# Shaping an antibody against a DUF302 protein

The target was a DUF302 domain-containing protein from Polyangiaceae, possibly a single domain of it. The site was a set of strands and adjoining loops mixing hydrophobic and charged side chains.

Target sequence: MKEHNRLRIERLTARYARRIEETRPTAEAEFLREFDALRERVLRPQMEEFAGELRKAGHAPRLVFDEGHGRPSIELALGLREATATRNVVGFCVIRWTGYPLQVLAYLEVNPTPFDLDRFARPADVSPERVEQLLVEAIEQILVCNAP

Starting antibody Fv: VH: QVQLVQSGAEVKKPGSSVKVSCKASGGTFRNYAVGWVRQAPGQGLEWVGSVVPISGTANYARKFQGRVTITADKSSNIAYMELTSLRFEDTAVYYCARGLPQPDEDYQDINLTPLDVWGQGTTVTVSS VL: QSALTQPPSASGSPGQSVTISCTGTYNSKAFGDFVSWYQQHAGKVPKLMIFEVSKRPSGVPDRFSGSKSGNTASLTVSGLQAEDEADYYCSSINFAHPYIVFGGGTKLTVL

Backbone model:
Amino acid sequence: MKEHNRLRIERLTARYARRIEETRPTAEAEFLREFDALRERVLRPQMEEFAGELRKAGHAPRLVFDEGHGRPSIELALGLREATATRNVVGFCVIRWTGYPLQVLAYLEVNPTPFDLDRFARPADVSPERVEQLLVEAIEQILVCNAP
Amino acid sequence: QVQLVQSGAEVKKPGSSVKVSCKASGGTFRNYAVGWVRQAPGQGLEWVGSVVPISGTANYARKFQGRVTITADKSSNIAYMELTSLRFEDTAVYYCARGLPQPDEDYQDINLTPLDVWGQGTTVTVSS
Amino acid sequence: QSALTQPPSASGSPGQSVTISCTGTYNSKAFGDFVSWYQQHAGKVPKLMIFEVSKRPSGVPDRFSGSKSGNTASLTVSGLQAEDEADYYCSSINFAHPYIVFGGGTKLTVL
Repeated sequence: MKEHNRLRIERLTARYARRIEETRPTAEAEFLREFDALRERVLRPQMEEFAGELRKAGHAPRLVFDEGHGRPSIELALGLREATATRNVVGFCVIRWTGYPLQVLAYLEVNPTPFDLDRFARPADVSPERVEQLLVEAIEQILVCNAP
Repeated sequence: QVQLVQSGAEVKKPGSSVKVSCKASGGTFRNYAVGWVRQAPGQGLEWVGSVVPISGTANYARKFQGRVTITADKSSNIAYMELTSLRFEDTAVYYCARGLPQPDEDYQDINLTPLDVWGQGTTVTVSS
Repeated sequence: QSALTQPPSASGSPGQSVTISCTGTYNSKAFGDFVSWYQQHAGKVPKLMIFEVSKRPSGVPDRFSGSKSGNTASLTVSGLQAEDEADYYCSSINFAHPYIVFGGGTKLTVL
């Protein structure tokens, strides 16, 4: 076998093995189950707590699940009493993009510009302390950007 | 080697629509994101939207949501951008561009990449 | 208004080095992994010079380099030549509402 053909077969075989591993249904299912656990045990309770504070201030906050259609997510929509026509949300979702494994994304949308806040390789990397920090920072930005 | 060729200049009235085409020659769109970027006179670059021809998935800048439709014909290597309810501020050169080559042919939900190959641009003038 | 801020102009003499900055509007830990730089000569189409912060497409001279630190990406043009006079745009990719964002552009003048 000529050397360049042996090297070509080695590259093709390595690419094939990598694609098989990256597309394994069990790894994706495990990631999604981990995200569901994160969402129910950490994200939803903390967002509900912040929603309570927003209601005390006269706003109409809402939790919205799976807004992205086909991507697991949870959003806190602030529902500001003086800016109800604008999209003001902070959220967490599962994303994938070409050539990369699944990730958790923390994001902000305000007036209605979206911003990626942080990315996490695994749901387990999202600590309750980081979630609180992200929620406070995002709510502050939304209030500042909507202030007269 | 791949070249993107766009349709010719357009002069349109406010409230009308325009549809710009972009054809790949010497290559393909099939496994690449196709982006649309505009540039108003004397201004910078502004992303309008993108499409992935193999899936038909399109993403639009929120500014254009509801006025823009970006499509691709996966069999003919042609992408289209249609912008409706034209305004004077829509006067610009509209570029199509193909993203960088992907290392994997499998499609994912999000396929935005840096824009490598650019069409020559299509001038759209909105005038009374 | 752009989520990426660039200086409106930069200048240098032939043979010198010039650095153009691109700063994210928010201090984001997601910033910078997918920053690209485009060159546009007057009346011409944009050309991709740098992608993924520091990678050069085939055919781009190595005197064009990219880097990032914190919330700021940088394009450095060393050994400045007259043909480097152009507008330079940074861009980034956002994934939540997937889109490509461009900076406002920097006009580079070669003195």

All structures and binding effects here came from prediction, not laboratory measurement. Numbering runs sequentially along each chain. A script chose the substitutions, and each variant was built on and compared with the incumbent, the best design so far.

## Variant 1

We began with heavy-chain p.Gln108Asp and light-chain p.Ala30Asp and p.Phe95Met. Gln108 had hydrogen-bonded to target Arg96, Ala30 lay against target Asp116, Asp118 and Arg119, and Phe95 touched target Ile95, Trp97 and Asp116.

The variant greatly underperformed in silico, with no reliable binding pose. A carboxylate beside the target's aspartates may have been repelled, though its effect was not isolated.

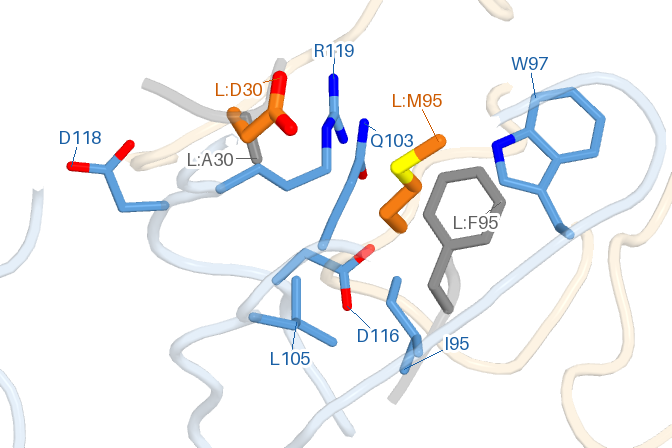
Light-chain p.Phe95Met and p.Ala30Asp overlaid on the earlier pose near target Trp97, Asp116 and Asp118, with old side chains gray, new ones orange and target residues blue. In every panel, a dashed line is a polar contact in that particular model; the text counts only contacts that most of the models share.

## Variant 2

Next came light-chain p.Tyr26Phe and p.Phe95Ser. Tyr26 had rested against target Phe115 and Gln141, and Phe95 against target Ile95 and Trp97.

The pair was predicted to impair binding severely, and its placement was uncertain. Small, polar serine would probably cover that hydrophobic patch poorly.

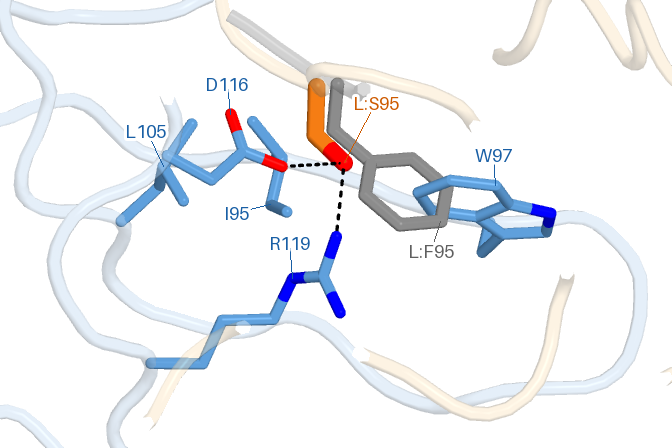
Light-chain p.Phe95Ser with target Ile95, Trp97 and Leu105.

## Variant 3

Light-chain p.Phe34Ala and p.Phe95Leu replaced rings that both touched target Trp97; Phe34 also reached target Tyr100.

This design was expected to be a weaker binder and lacked a trustworthy pose. Shrinking both side chains together may have left Trp97 too exposed.

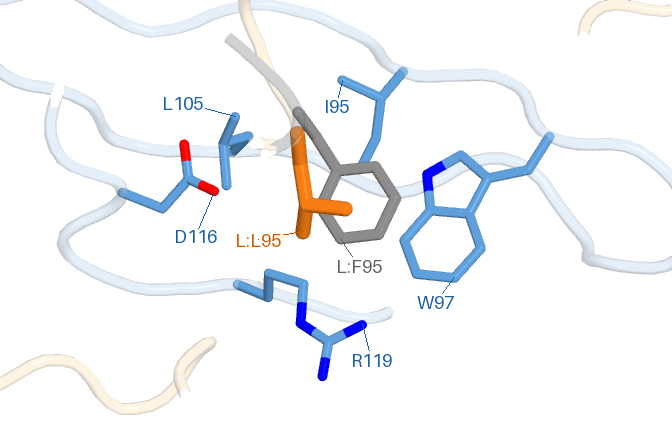
Light-chain p.Phe95Leu near target Ile95 and Trp97.

## Variant 4

Light-chain p.Tyr26Gly and p.Phe95Val altered the residues lying on target Phe115 and Trp97, respectively.

The variant came out far behind in the prediction, without a dependable pose. Glycine has no side chain and valine is short, so packing probably suffered at both patches.

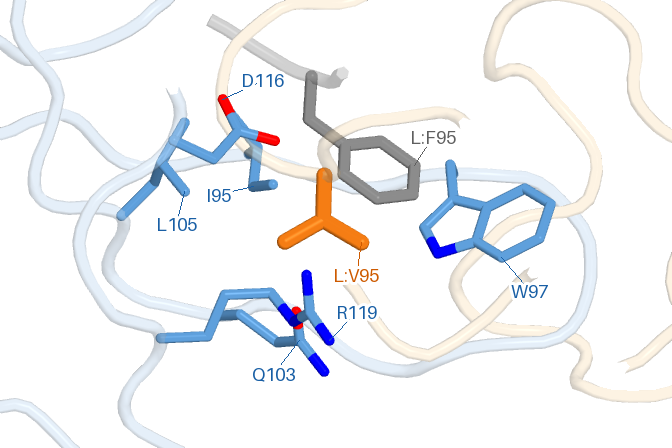
Light-chain p.Phe95Val overlaid on the earlier pose beside target Ile95 and Trp97.

## Variant 5

Heavy-chain p.Ile110Val accompanied light-chain p.Phe95Ile. Both original residues had leaned on target Trp97.

The combination underperformed in silico and could not be placed with confidence. Both replacements were hydrophobic but smaller, perhaps too small together to enclose the tryptophan.

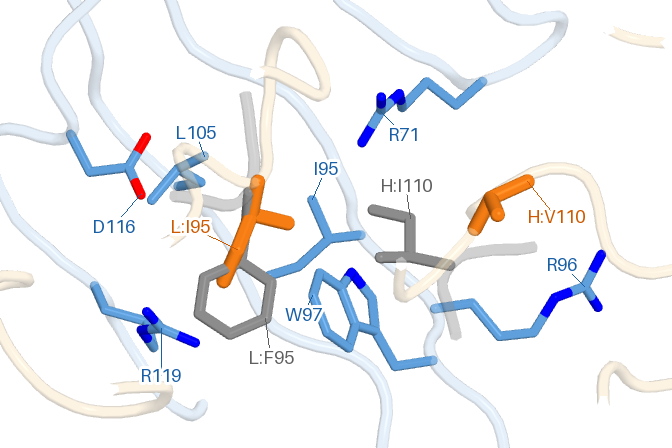
Light-chain p.Phe95Ile and heavy-chain p.Ile110Val around target Ile95 and Trp97.

## Variant 6

Heavy-chain p.Ile110Val returned, now with light-chain p.Pro98Asp. Ile110 had touched target Trp97, while Pro98 had no consistent contact.

Predicted binding was greatly impaired, and no clear pose emerged. Besides trimming the Trp97 contact, the pair removed a proline that may have shaped light-chain CDR3.

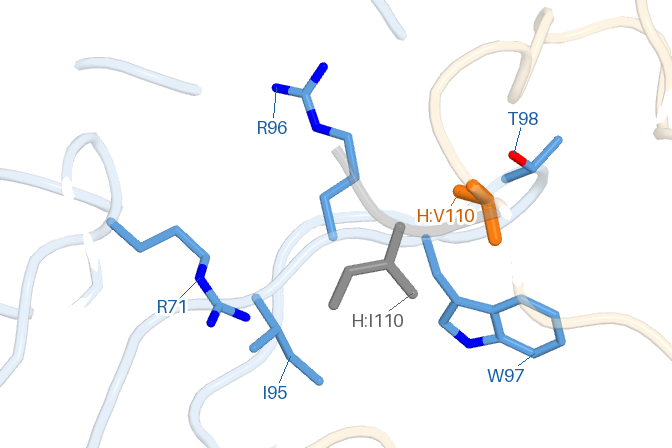
Heavy-chain p.Ile110Val overlaid on the earlier pose near target Ile95, Arg96 and Trp97.

## Variant 7

This variant combined light-chain p.Tyr26Asn, p.Phe34Tyr and p.His97Leu. Tyr26 had contacted target Phe115 and Gln141, Phe34 met target Trp97 and Tyr100, and His97 grazed target Pro114.

A much weaker binder was expected, again with an unresolved pose. Losing the ring against Phe115 was one plausible cause. The starting design remained the incumbent.

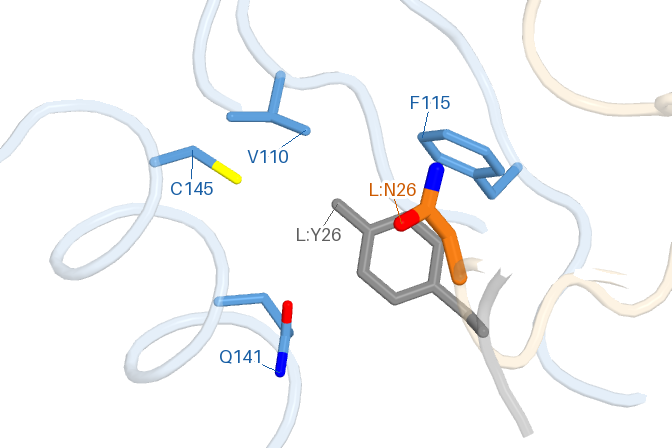
Light-chain p.Tyr26Asn overlaid on the earlier pose beside target Phe115 and Gln141.

## Variant 8

We then came to heavy-chain p.Gln108Gly and light-chain p.Asn94Phe. Gln108 had hydrogen-bonded to target Arg96, and Asn94 sat against target Asp116.

The pair outperformed the incumbent in silico and replaced it. Phe94 still met Asp116, while Gly108 only brushed Arg96, and light-chain Ala96 lost its backbone hydrogen bond to target Arg71. The contacts did not explain the gain, although a larger ring might bury more surface and glycine might relax heavy-chain CDR3.

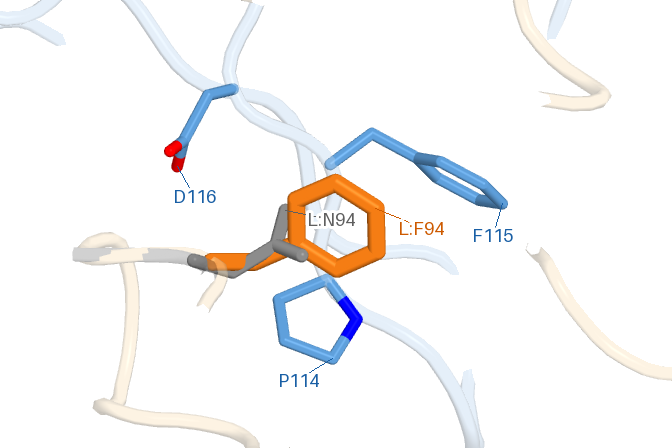
Light-chain p.Asn94Phe alongside target Pro114, Phe115 and Asp116.

## Variant 9

Light-chain p.His97Val and p.Tyr99Met followed. In the incumbent, His97 skimmed target Arg71 and Tyr99 lay on target Pro114.

The variant came out far ahead in the prediction and became the incumbent. Both new side chains packed against Pro114, whose nonpolar ring plausibly suited aliphatic partners. Light-chain Phe34 left target Tyr100, but heavy-chain Tyr107 and Gly108 engaged target Thr98, and heavy-chain Ile110 reached target Ile95. Neither substitution could be credited alone.

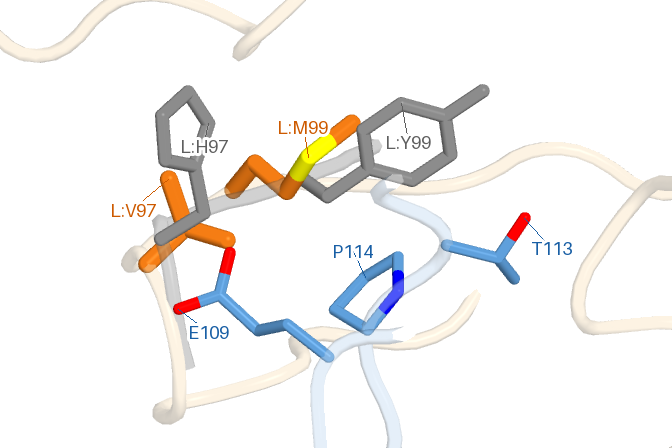
Light-chain p.His97Val and p.Tyr99Met near target Thr113 and Pro114.

## Variant 10

Heavy-chain p.Asp109Glu joined light-chain p.Asp33Glu and p.Phe95Leu. Asp109 had formed a salt bridge with target Arg71 and hydrogen-bonded to the backbone of target Arg96. Asp33 paired with target Arg119, and Phe95 touched target Ile95, Trp97, Leu105 and Asp116.

Together they were predicted to improve binding, and all were carried forward. Glu109 kept the backbone pairing but lost the salt bridge, Glu33 held Arg119, and Leu95 still covered Ile95 and Trp97. Elsewhere, heavy-chain Asp106 gained a salt bridge to target Arg18, and light-chain Ile93 reached Trp97. Unlike in variant 3, leucine had light-chain Phe34 nearby, which may have made the smaller side chain sufficient, though other positions differed too.

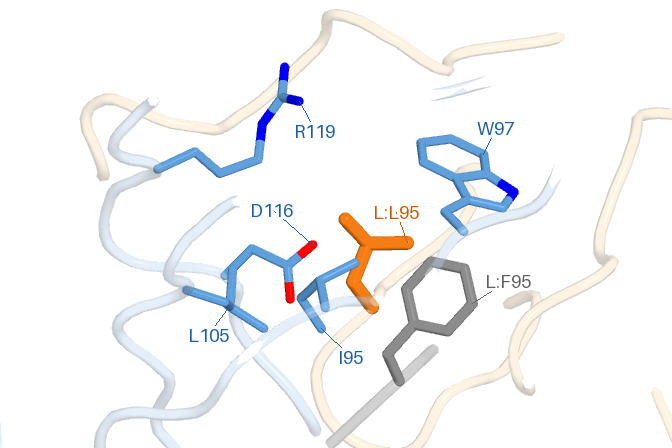
Light-chain p.Phe95Leu with target Ile95, Trp97 and Asp116.

## Variant 11

Next were light-chain p.Lys29Asn and p.Pro98Gly. Lys29 had paired backbones with target Leu117 and lain against target Asp118; Pro98 grazed target Arg71.

This design fell far behind the incumbent in the prediction. Asn29 kept those contacts and added a hydrogen bond to Asp118, but Gly98 made no lasting contact and the salt bridge to target Arg18 disappeared. Removing a positive charge near Asp118, or loosening the loop, may have outweighed the new bond.

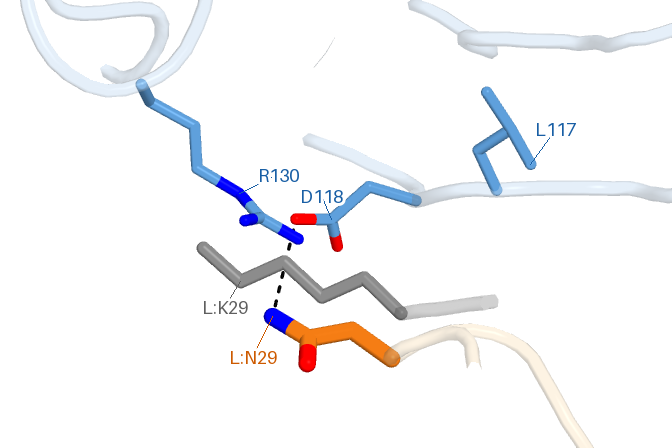
Light-chain p.Lys29Asn beside target Leu117 and Asp118, with the old binder overlaid on the new pose.

## Variant 12

Light-chain p.Tyr26Glu and p.Ser28Gly both lay in CDR1. Tyr26 by now touched target Leu108, Phe115, Leu117 and Gln141, while Ser28 hydrogen-bonded to the backbone of target Asp116.

The variant underperformed badly in silico. Neither new residue held on to the target. Glutamate was probably ill suited to that largely hydrophobic patch, and glycine lacked serine's hydroxyl.

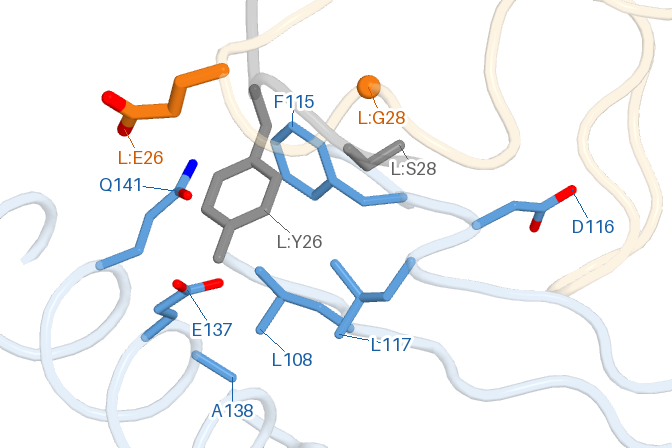
Light-chain p.Tyr26Glu and p.Ser28Gly near target Phe115, Asp116 and Leu117.

## Variant 13

Heavy-chain p.Leu112Tyr came with light-chain p.Tyr26Phe and p.Phe34Leu. Leu112 had made a backbone hydrogen bond to target Trp97, Tyr26 covered the patch around target Phe115, and Phe34 touched target Trp97 and Arg119.

The result was expected to be a far weaker binder. The pose moved, and Tyr112 and Leu34 lost steady contact. Phe26 kept tyrosine's partners, so disruption around Trp97 seemed the likelier cause.

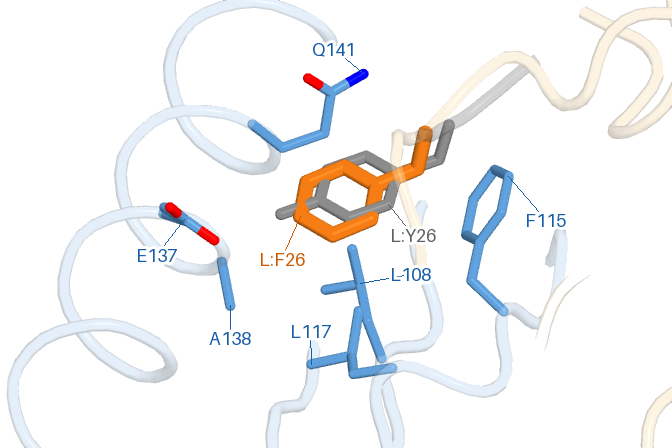
Light-chain p.Tyr26Phe with target Leu108, Phe115, Leu117 and Gln141.

## Variant 14

Heavy-chain p.Gly108Pro and p.Leu112Tyr changed residues whose backbones had hydrogen-bonded to target Thr98 and Trp97, respectively.

They were predicted to impair binding greatly. The antibody shifted, Pro108 lost contact, Tyr112 only skimmed target Arg96 and Trp97, and heavy-chain Glu109 lost its backbone pairing with Arg96. Rigid proline and bulky tyrosine may have pushed the loop out of alignment.

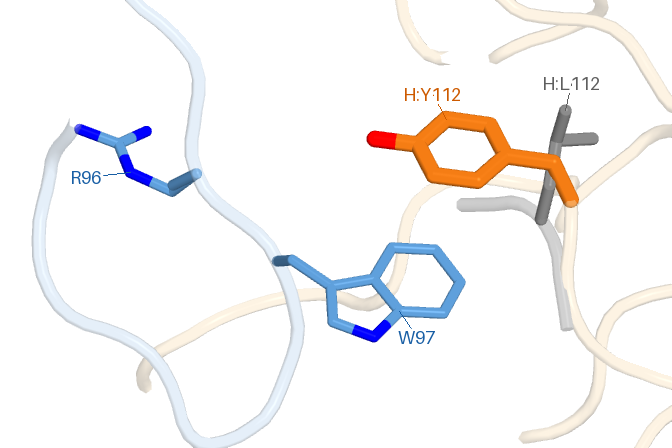
Heavy-chain p.Leu112Tyr near target Arg96 and Trp97, with the old binder overlaid on the new pose.

## What the target wanted

Variant 10 was the overall best, far ahead of the start in the prediction and with a confidently modelled interface. It carried heavy-chain p.Gln108Gly and p.Asp109Glu, plus light-chain p.Asp33Glu, p.Asn94Phe, p.Phe95Leu, p.His97Val and p.Tyr99Met.

Final sequence: VH: QVQLVQSGAEVKKPGSSVKVSCKASGGTFRNYAVGWVRQAPGQGLEWVGSVVPISGTANYARKFQGRVTITADKSSNIAYMELTSLRFEDTAVYYCARGLPQPDEDYGEINLTPLDVWGQGTTVTVSS VL: QSALTQPPSASGSPGQSVTISCTGTYNSKAFGEFVSWYQQHAGKVPKLMIFEVSKRPSGVPDRFSGSKSGNTASLTVSGLQAEDEADYYCSSIFLAVPMIVFGGGTKLTVL

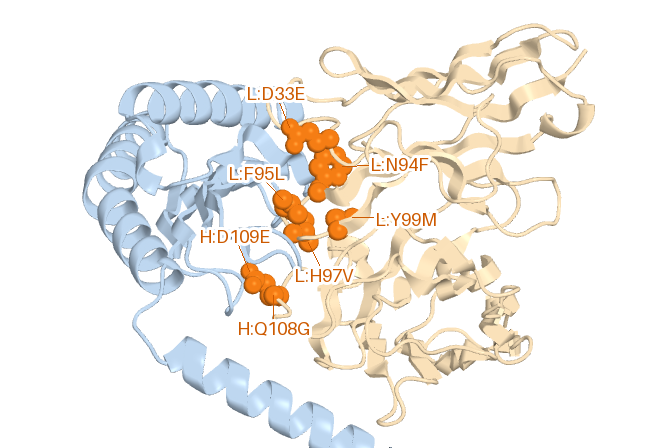
The final complex, with the target pale blue, the binder pale orange and side chains differing from the start as orange spheres.

The predictions favored hydrophobic cover for target Trp97, supplied by heavy-chain Ile110 and light-chain Phe34, Ile93 and Leu95. Target Pro114 suited nonpolar light-chain Phe94, Val97 and Met99, while the patch around target Phe115 suited an aromatic ring at light-chain position 26.

Around these patches, the favored design aligned the backbone of heavy-chain residues 108 to 112 with target Arg96 to Thr98, and light-chain Ser28 to Ala30 with target Asp116 and Leu117. Acidic light-chain Glu33 met target Arg119, and heavy-chain Glu105 and Asp106 met target Arg18.

Since substitutions always came in groups, the warnings remained inferences. The predictions argued against shrinking several side chains around target Trp97 at once, putting acids at light-chain 26 or 30, replacing light-chain Pro98, and introducing proline at heavy-chain 108 or tyrosine at heavy-chain 112.